Biochemist: Which surface of the target, a bacterial acyl-CoA thioesterase, does this minibinder cover?

The target sequence is: MLIHKTKVQVLFGDTDPYGVVYFVAYFRYFHQGIEEFLRHIGISPKTFFRNREEKFGMPKVAADCRFFMPAFYGDLLEMHTSIKEVKEKAIVFQFQFYRPPETRLAAEGSVTFVAIDHAWNAIPLPKIIAEKIEGL

The starting design is: GKLKFDDFDDELVEFDFRHGDTEYAIIGLFDLANNTLNEVIHLIKKGDDGDDEEVENISEEEAEIMLSEAQKDLFEDSDFTARIINLDFEDDD

Co-folded model of the target and the binder:
Amino acid sequence: MLIHKTKVQVLFGDTDPYGVVYFVAYFRYFHQGIEEFLRHIGISPKTFFRNREEKFGMPKVAADCRFFMPAFYGDLLEMHTSIKEVKEKAIVFQFQFYRPPETRLAAEGSVTFVAIDHAWNAIPLPKIIAEKIEGL
Amino acid sequence: GKLKFDDFDDELVEFDFRHGDTEYAIIGLFDLANNTLNEVIHLIKKGDDGDDEEVENISEEEAEIMLSEAQKDLFEDSDFTARIINLDFEDDD
Repeated sequence: MLIHKTKVQVLFGDTDPYGVVYFVAYFRYFHQGIEEFLRHIGISPKTFFRNREEKFGMPKVAADCRFFMPAFYGDLLEMHTSIKEVKEKAIVFQFQFYRPPETRLAAEGSVTFVAIDHAWNAIPLPKIIAEKIEGL
Repeated sequence: GKLKFDDFDDELVEFDFRHGDTEYAIIGLFDLANNTLNEVIHLIKKGDDGDDEEVENISEEEAEIMLSEAQKDLFEDSDFTARIINLDFEDDD
């Protein structure tokens, strides 16, 4: 299983008055991890989310996060991005967050994409994506 | 075309969290790019056996304070979860 590690610098604007990272900021971090993961395996994020030449899109259809400990302004988080599941028509990415030197999990979550055609019908994963995923 | 989070992307998010001895759900419109709660749609006080109660007339500021206090007191293995619930998907199962 390929795990891509992303360093996430917590920004001032990510935090509440206590200096604690807003829970919703994690969804932006997920997107960063997805883009880095895709680039690492040779898929341009631009052509993943919408591919005009191959006539498919990959809309996000679910996203969730569970939180176990707070993170703070100034923290450098370590996010692990991996593929949790490859379905006929969908890909589920998963994420784990750590606050080094703490070794316990700070948060975890997932994002699900479904392949669609131009008429918004769910379709099998395009081969250009499926082949890259299978080679991992 | 972007089907992802960007700088101007409001999402409908449900938070399930504990505040004090009570479990709540906040459903609100969030500007994920700026971490701003733009509108509270529902604040639900969870009850036993499905006796949930909607809390009326909460301001966005009051809701953010509740979330901030819950975040500050967060402990490992808590039921603090968030999910985006307005994602557009047309697959009829």

Structural biologist: It covers a strand, a neighbouring helix and the loops around them. One binder strand pairs with the target's backbone from A63 to F67, while other binder side chains meet F23, V24, F27 and R28 on the helix. Every structure and outcome we discuss is computed, and none is measured.

Biochemist: What does the binder replacement F80Y do, in that pairing strand?

Structural biologist: It comes out far ahead in the prediction and becomes the working design. Tyrosine keeps phenylalanine's backbone hydrogen bonding and side-chain contact with target F67, but leaves target F23. Elsewhere, binder L3 reaches target W120, and binder D7 meets target H31 and forms a salt bridge with K60. The gain may come from the binder's N-terminal loop settling onto the target, though the local contacts don't show why an added hydroxyl would cause that.

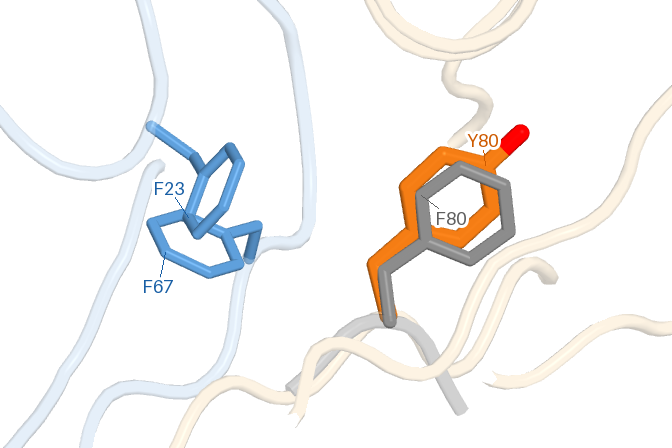
F80Y beside target F23 and F67, with the old side chain gray, the new one orange and target residues blue. Dashes in these pictures mark polar contacts in a single prediction; the text counts only contacts that most of the models share.

Biochemist: With Y80 in place, what about reversing a charge in a binder loop, D88K?

Structural biologist: The ranking is about the same, so D88 stays. Neither side chain makes a lasting contact with the target, which probably explains why the charge matters so little.

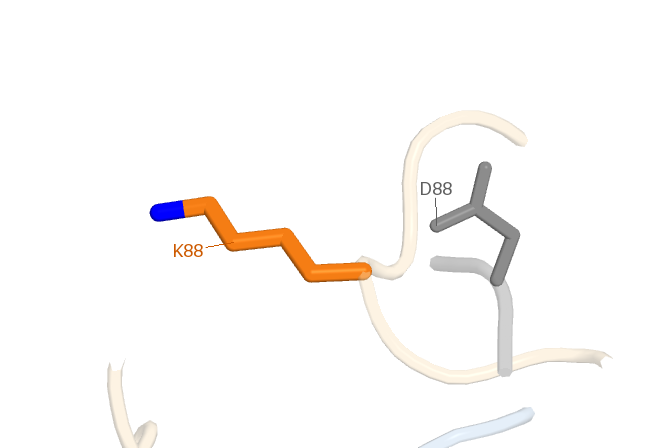
D88K, with no target residue near enough to be drawn.

Biochemist: Back in the pairing strand, how does A82D fare?

Structural biologist: It ranks far lower. Binder A82 tucks against target F23, F27 and F67 while its backbone hydrogen-bonds with C65. With aspartate, the prediction cannot place the binder reliably. I infer that a larger, charged group fits poorly among those rings, where it would shed water without finding a countercharge.

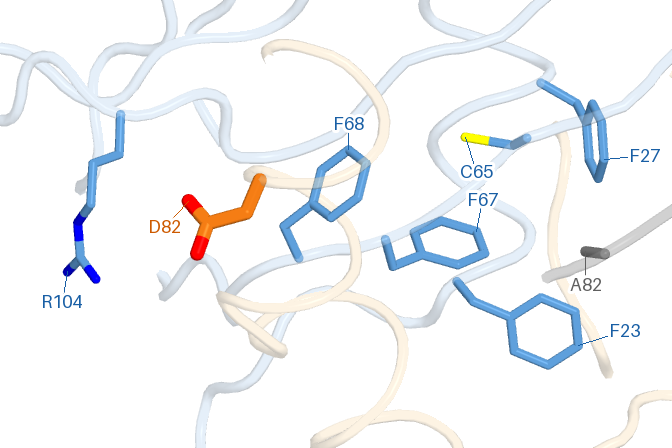
A82D laid onto the earlier design's pose, with target F23, F27, C65 and F67 among its neighbours.

Biochemist: And E76I, in the loop just before that strand?

Structural biologist: That variant comes out behind. Binder E76 forms a salt bridge with target R104 and pairs its backbone with target F68. Isoleucine only grazes R104, and both polar links disappear. The acid seems to hold this loop in place in a way that a branched hydrocarbon cannot.

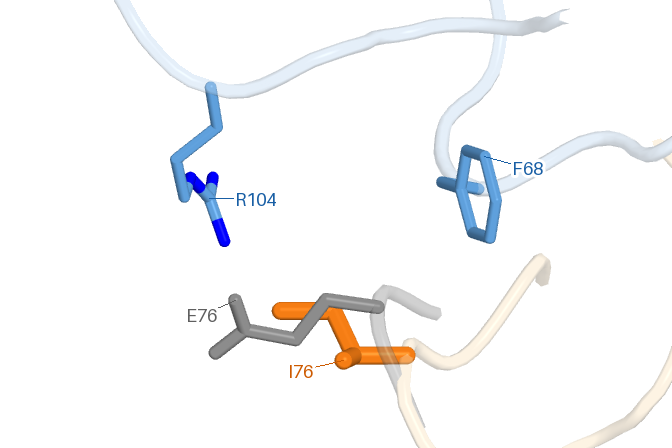
E76I next to target F68 and R104.

Biochemist: What happens with F89M, in the binder's C-terminal loop?

Structural biologist: The prediction hardly moves, and F89 is retained. Its ring lies against target V61, V114, I116 and A122. Methionine covers much the same patch, exchanging A122 for W120, which suggests that hydrophobic bulk matters more here than aromaticity.

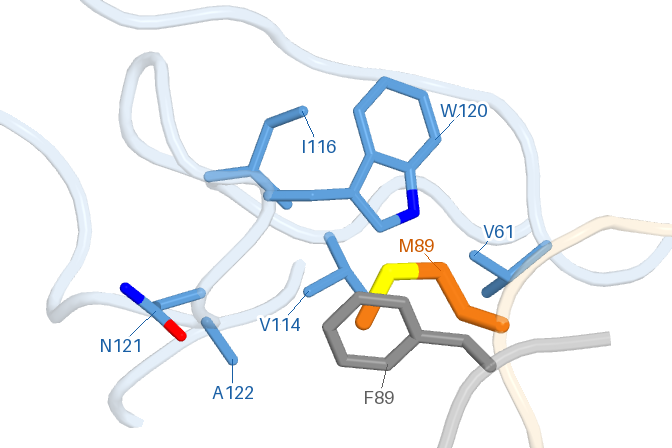
F89M among target V61, V114, I116, W120 and A122.

Biochemist: How about N35D, in the binder's third strand?

Structural biologist: It falls far behind in the prediction. Binder N35 hydrogen-bonds to the backbone of target G13 and to R28, and rests against Y22 and V24. The aspartate variant has no dependable placement on the target. The shapes are nearly identical, but asparagine can donate a hydrogen bond to a backbone carbonyl, whereas charged aspartate cannot. Target D14 nearby may also repel it.

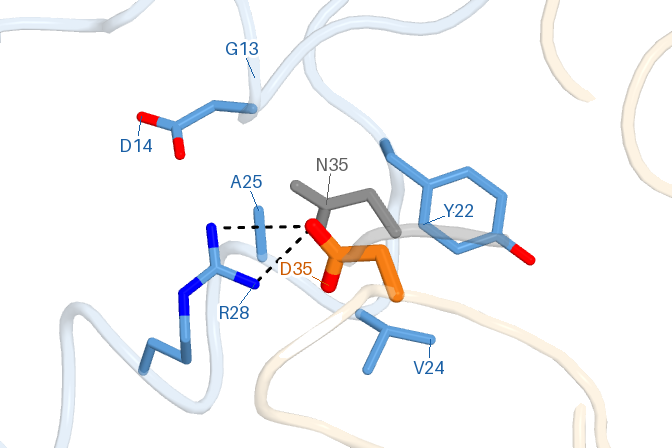
N35D with target G13, D14, Y22, V24 and R28 around it.

Biochemist: Where does V13R, in the binder's first strand, rank?

Structural biologist: Far lower than the working design. Binder V13 makes a nonpolar contact with target F23, and with arginine the modelled arrangement becomes uncertain. A long, charged side chain probably cannot fit the space that valine fills, and it might disturb the binder's own sheet too.

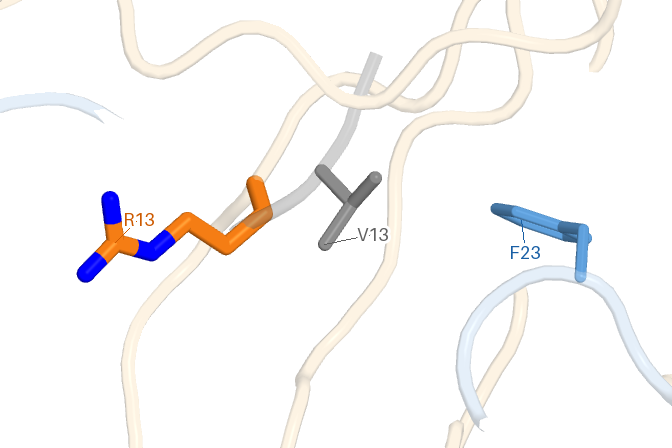
V13R laid onto the earlier design's pose, beside target F23.

Biochemist: What does the prediction make of L32E, in a binder loop?

Structural biologist: It puts the variant far behind. Binder L32 leans on target V24 and hydrogen-bonds to R28 through its backbone. Glutamate leaves no trustworthy complex to inspect. An acid might seem a good match for a nearby arginine, but the side chain faces a hydrophobic surface, where a charge is likely to be costly.

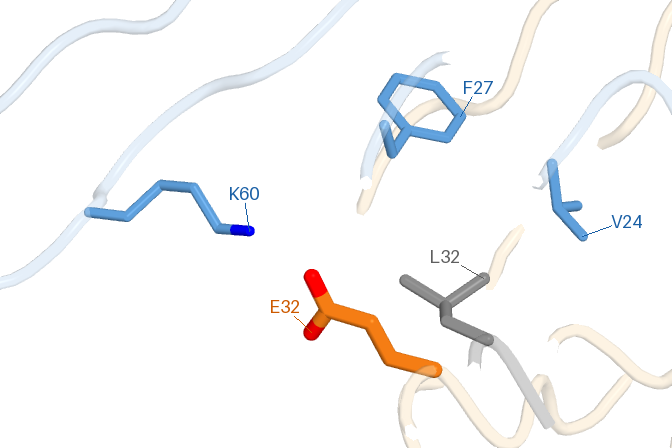
L32E laid onto the earlier design's pose, near target V24, F27 and K60.

Biochemist: And swapping one ring for another with F75H?

Structural biologist: The two rank about level, so F75 stays. In this binder loop, either ring merely brushes target F68. A more polar ring apparently costs little where there is so little contact.

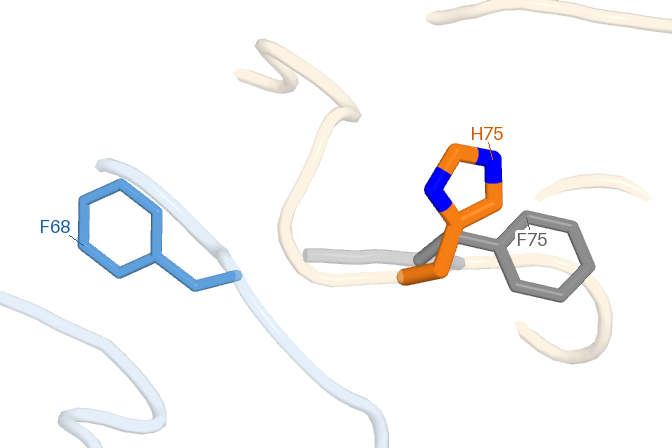
F75H beside target F68.

Biochemist: What comes of F15V, in the binder's first strand?

Structural biologist: It ranks lower. Binder F15 spans target F23 and F67, while valine reaches only F23. Binder Y80 gains contact with F23, but binder Q71 loses its hydrogen bond to that residue's backbone. Valine seems too short to fill this part of the aromatic cluster.

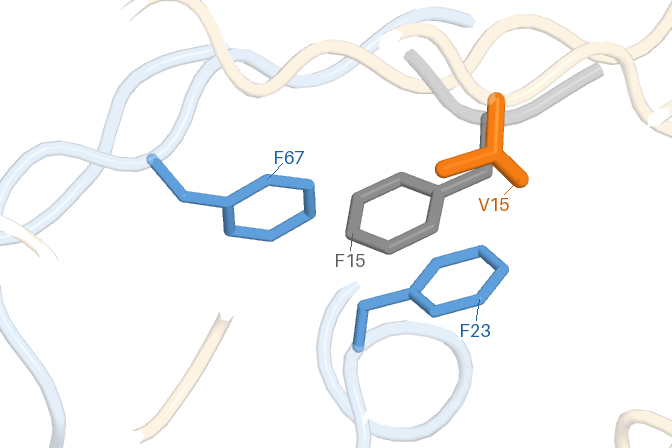
F15V facing target F23 and F67.

Biochemist: How does A33K do, next to binder L32?

Structural biologist: It comes out ahead and joins F80Y in the working design. Alanine and lysine both only skim target R28, so no direct contact explains the gain. Binder K4 now meets target K60, and binder F5 meets target R50 and I116. Meanwhile the salt bridge from binder D7 to K60 goes, as do the contacts of binder F8's side chain and L32's backbone with R28. The benefit may be an indirect repositioning of the N-terminal loop.

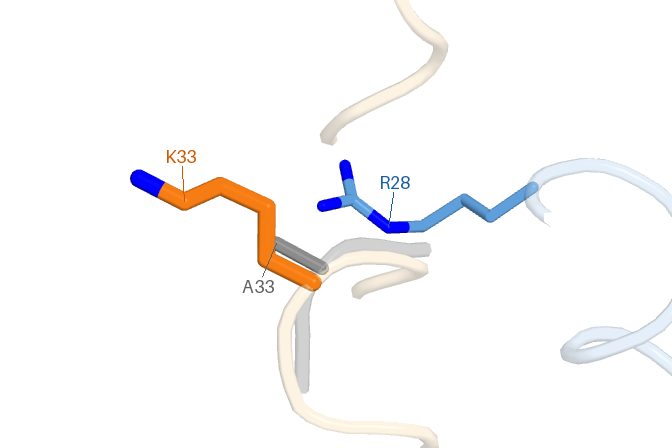
A33K near target R28.

Biochemist: On that background, what does D93N do at the binder's C-terminus?

Structural biologist: It makes little difference to the ranking and is not kept. Binder D93 forms a salt bridge with target K89, while asparagine finds no persistent partner. An ion pair at a chain end, probably mobile and exposed to water, appears to contribute little.

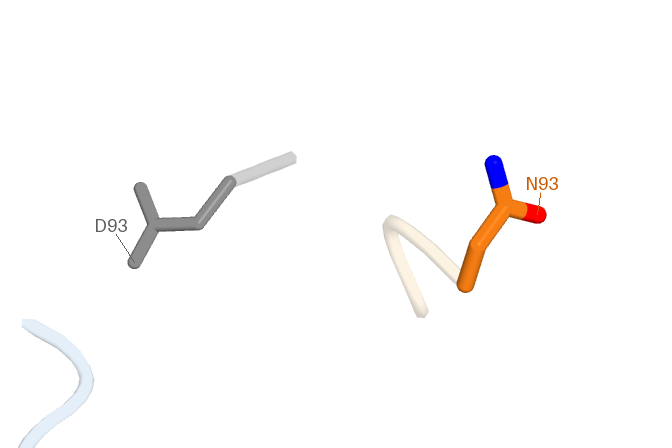
D93N, with the old binder laid onto the new pose and no target residue close enough to show.

Biochemist: What about F5W, in the N-terminal loop?

Structural biologist: That one ranks far lower. Binder F5 nestles among target R50, G57, P59 and I116, and tryptophan keeps only R50. Binder K4 and D6 also lose contacts with target K60, although binder F8 gains some with target R28 and H31. The larger ring probably cannot sit in the same niche and pulls its neighbours out of position.

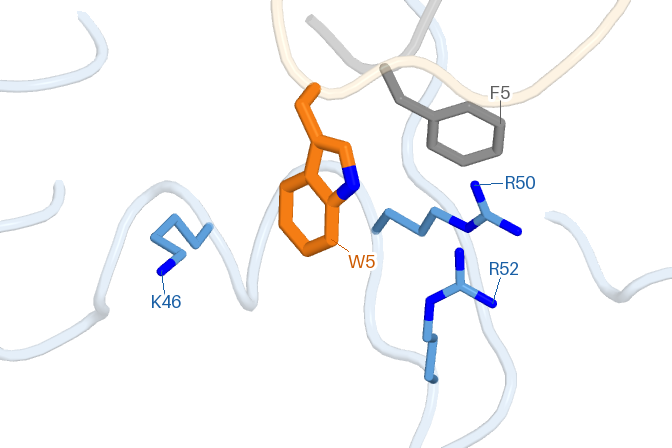
F5W, with the old binder laid onto the new pose, near target K46, R50 and R52.

Biochemist: Returning to binder position 35, how does N35S compare?

Structural biologist: It comes out behind. Serine keeps contact with target Y22 and hydrogen-bonds to R28, but loses asparagine's bond to the G13 backbone and its contacts with V24 and A25. Taken with N35D, this suggests the site needs a neutral donor long enough to reach G13. Serine lacks the reach, and aspartate lacks the donor.

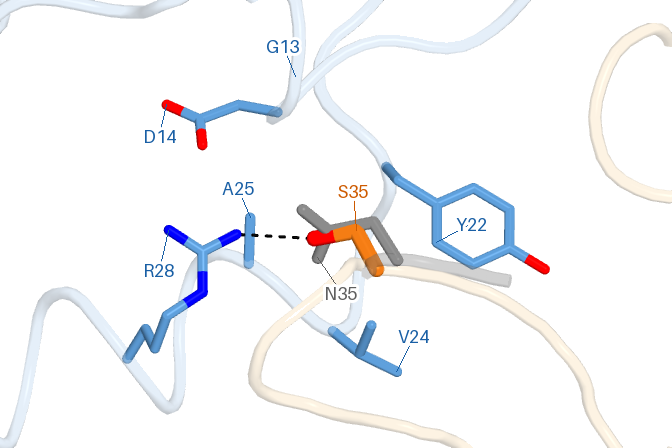
N35S among target G13, Y22, V24, A25 and R28.

Biochemist: And F15V, now that the binder has K33?

Structural biologist: Again it ranks lower. Valine still touches target F23 and misses F67. Around target R28, binder D7 and F8 lose links while binder L32 and N35 gain them. The loss of F67 is common to both backgrounds, which makes it the likelier cause.

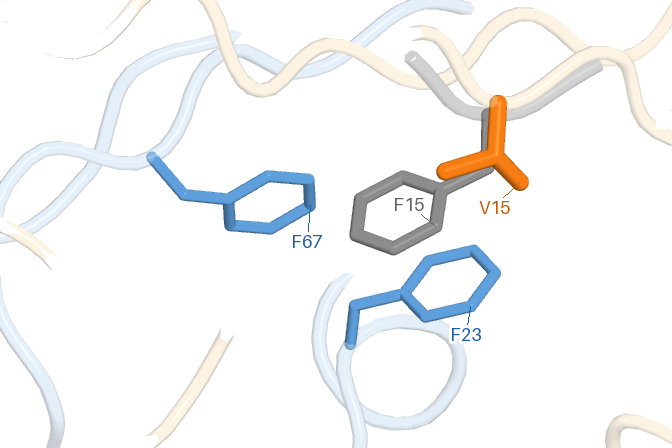
F15V in the K33 background, with target F23 and F67.

Biochemist: Moving to the binder's helix, what does K72L give?

Structural biologist: A variant that comes out behind in the prediction. Binder K72 lies along target Y18, and leucine keeps that contact and adds V20. Farther away, however, binder K4 and D6 lose their backbone hydrogen bonds with target K60. Those losses may outweigh the extra hydrophobic contact, but how the replacement brings them about is unclear.

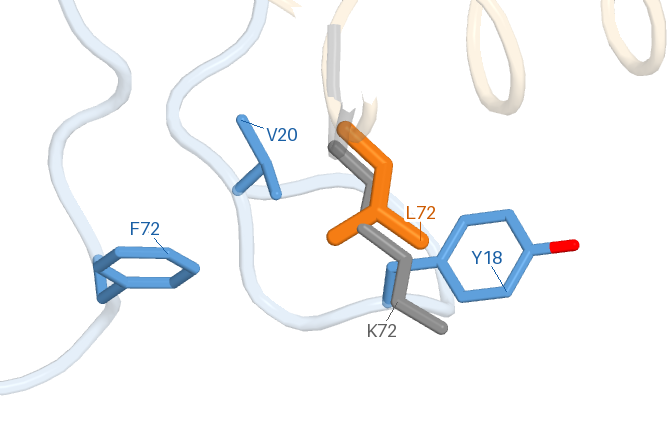
K72L beside target Y18, V20 and F72.

Biochemist: And shortening an acid in the same helix, with E64D?

Structural biologist: It ranks lower. Binder E64 scarcely meets target Y22, whereas aspartate sits against it and forms a hydrogen bond, so the local contacts don't account for the result. Binder K4 and D6 lose contacts with target K60, and binder F5 leaves target R50. Aspartate also suits helices less well than glutamate, which may contribute.

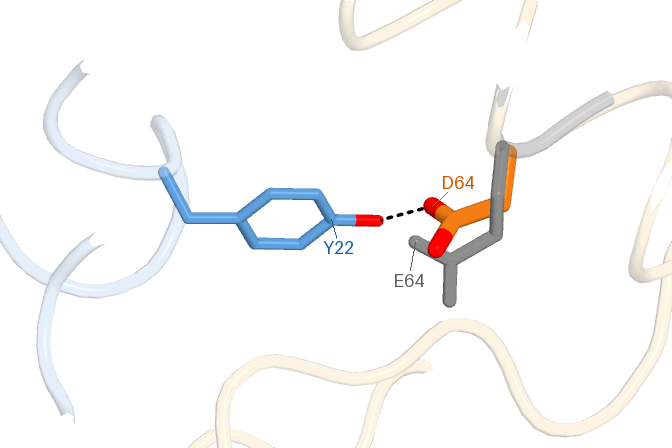
E64D next to target Y22.

Biochemist: What about lengthening one, with D79E, just before the pairing strand?

Structural biologist: The prediction places it behind the working design. Both acids form a salt bridge with target R66, so charge pairing offers no explanation. At target R28, binder D7 loses its salt bridge and F8 its backbone hydrogen bond, while binder L32 and N35 gain hydrogen bonds. That exchange may be unfavorable, but its connection to the longer side chain is uncertain.

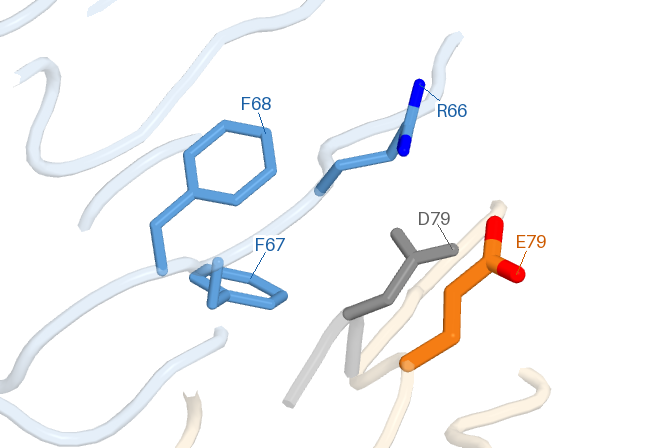
D79E with target R66, F67 and F68.

Biochemist: Which design is best overall, then?

Structural biologist: F80Y/A33K, which ranks far higher than the starting design and has a confidently predicted interface.

Its sequence is: GKLKFDDFDDELVEFDFRHGDTEYAIIGLFDLKNNTLNEVIHLIKKGDDGDDEEVENISEEEAEIMLSEAQKDLFEDSDYTARIINLDFEDDD

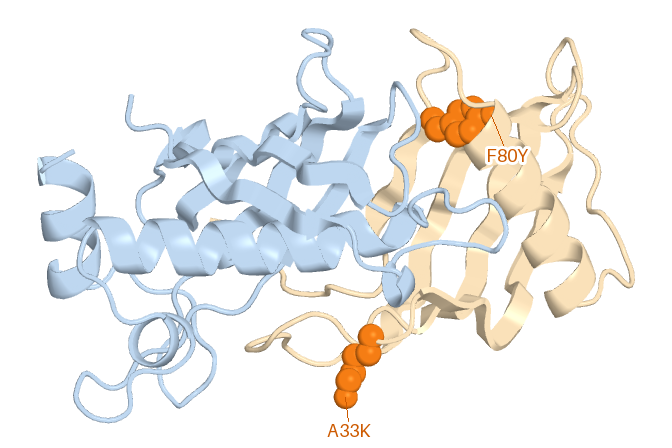
The final complex, with the target pale blue, the binder pale orange and the side chains that differ from the start as orange spheres.

Biochemist: What does this target want from a binder?

Structural biologist: The predictions favor a strand, here binder Y80, A82 and I84, paired with the backbone of target F67, C65 and A63. The target's F23, V24, F27 and F67 call for fitted nonpolar side chains: small at binder position 82, valine at 13, phenylalanine at 15 and leucine at 32. Binder F5 suits the niche by target P59 and I116, while either phenylalanine or methionine serves at binder position 89.

Among polar contacts, they favor binder N35 reaching the backbone of target G13, and binder E76 pairing with target R104. Tyrosine at binder position 80 and lysine at 33 are preferred, perhaps for indirect effects on the N-terminal loop. Binder positions 75, 88 and 93 tolerate the replacements tried, whereas K72, E64 and D79 are better left alone despite the new or preserved contacts of their variants.

Above all, the predictions argue against charges at binder positions 13, 32, 35 and 82, and against tryptophan at position 5.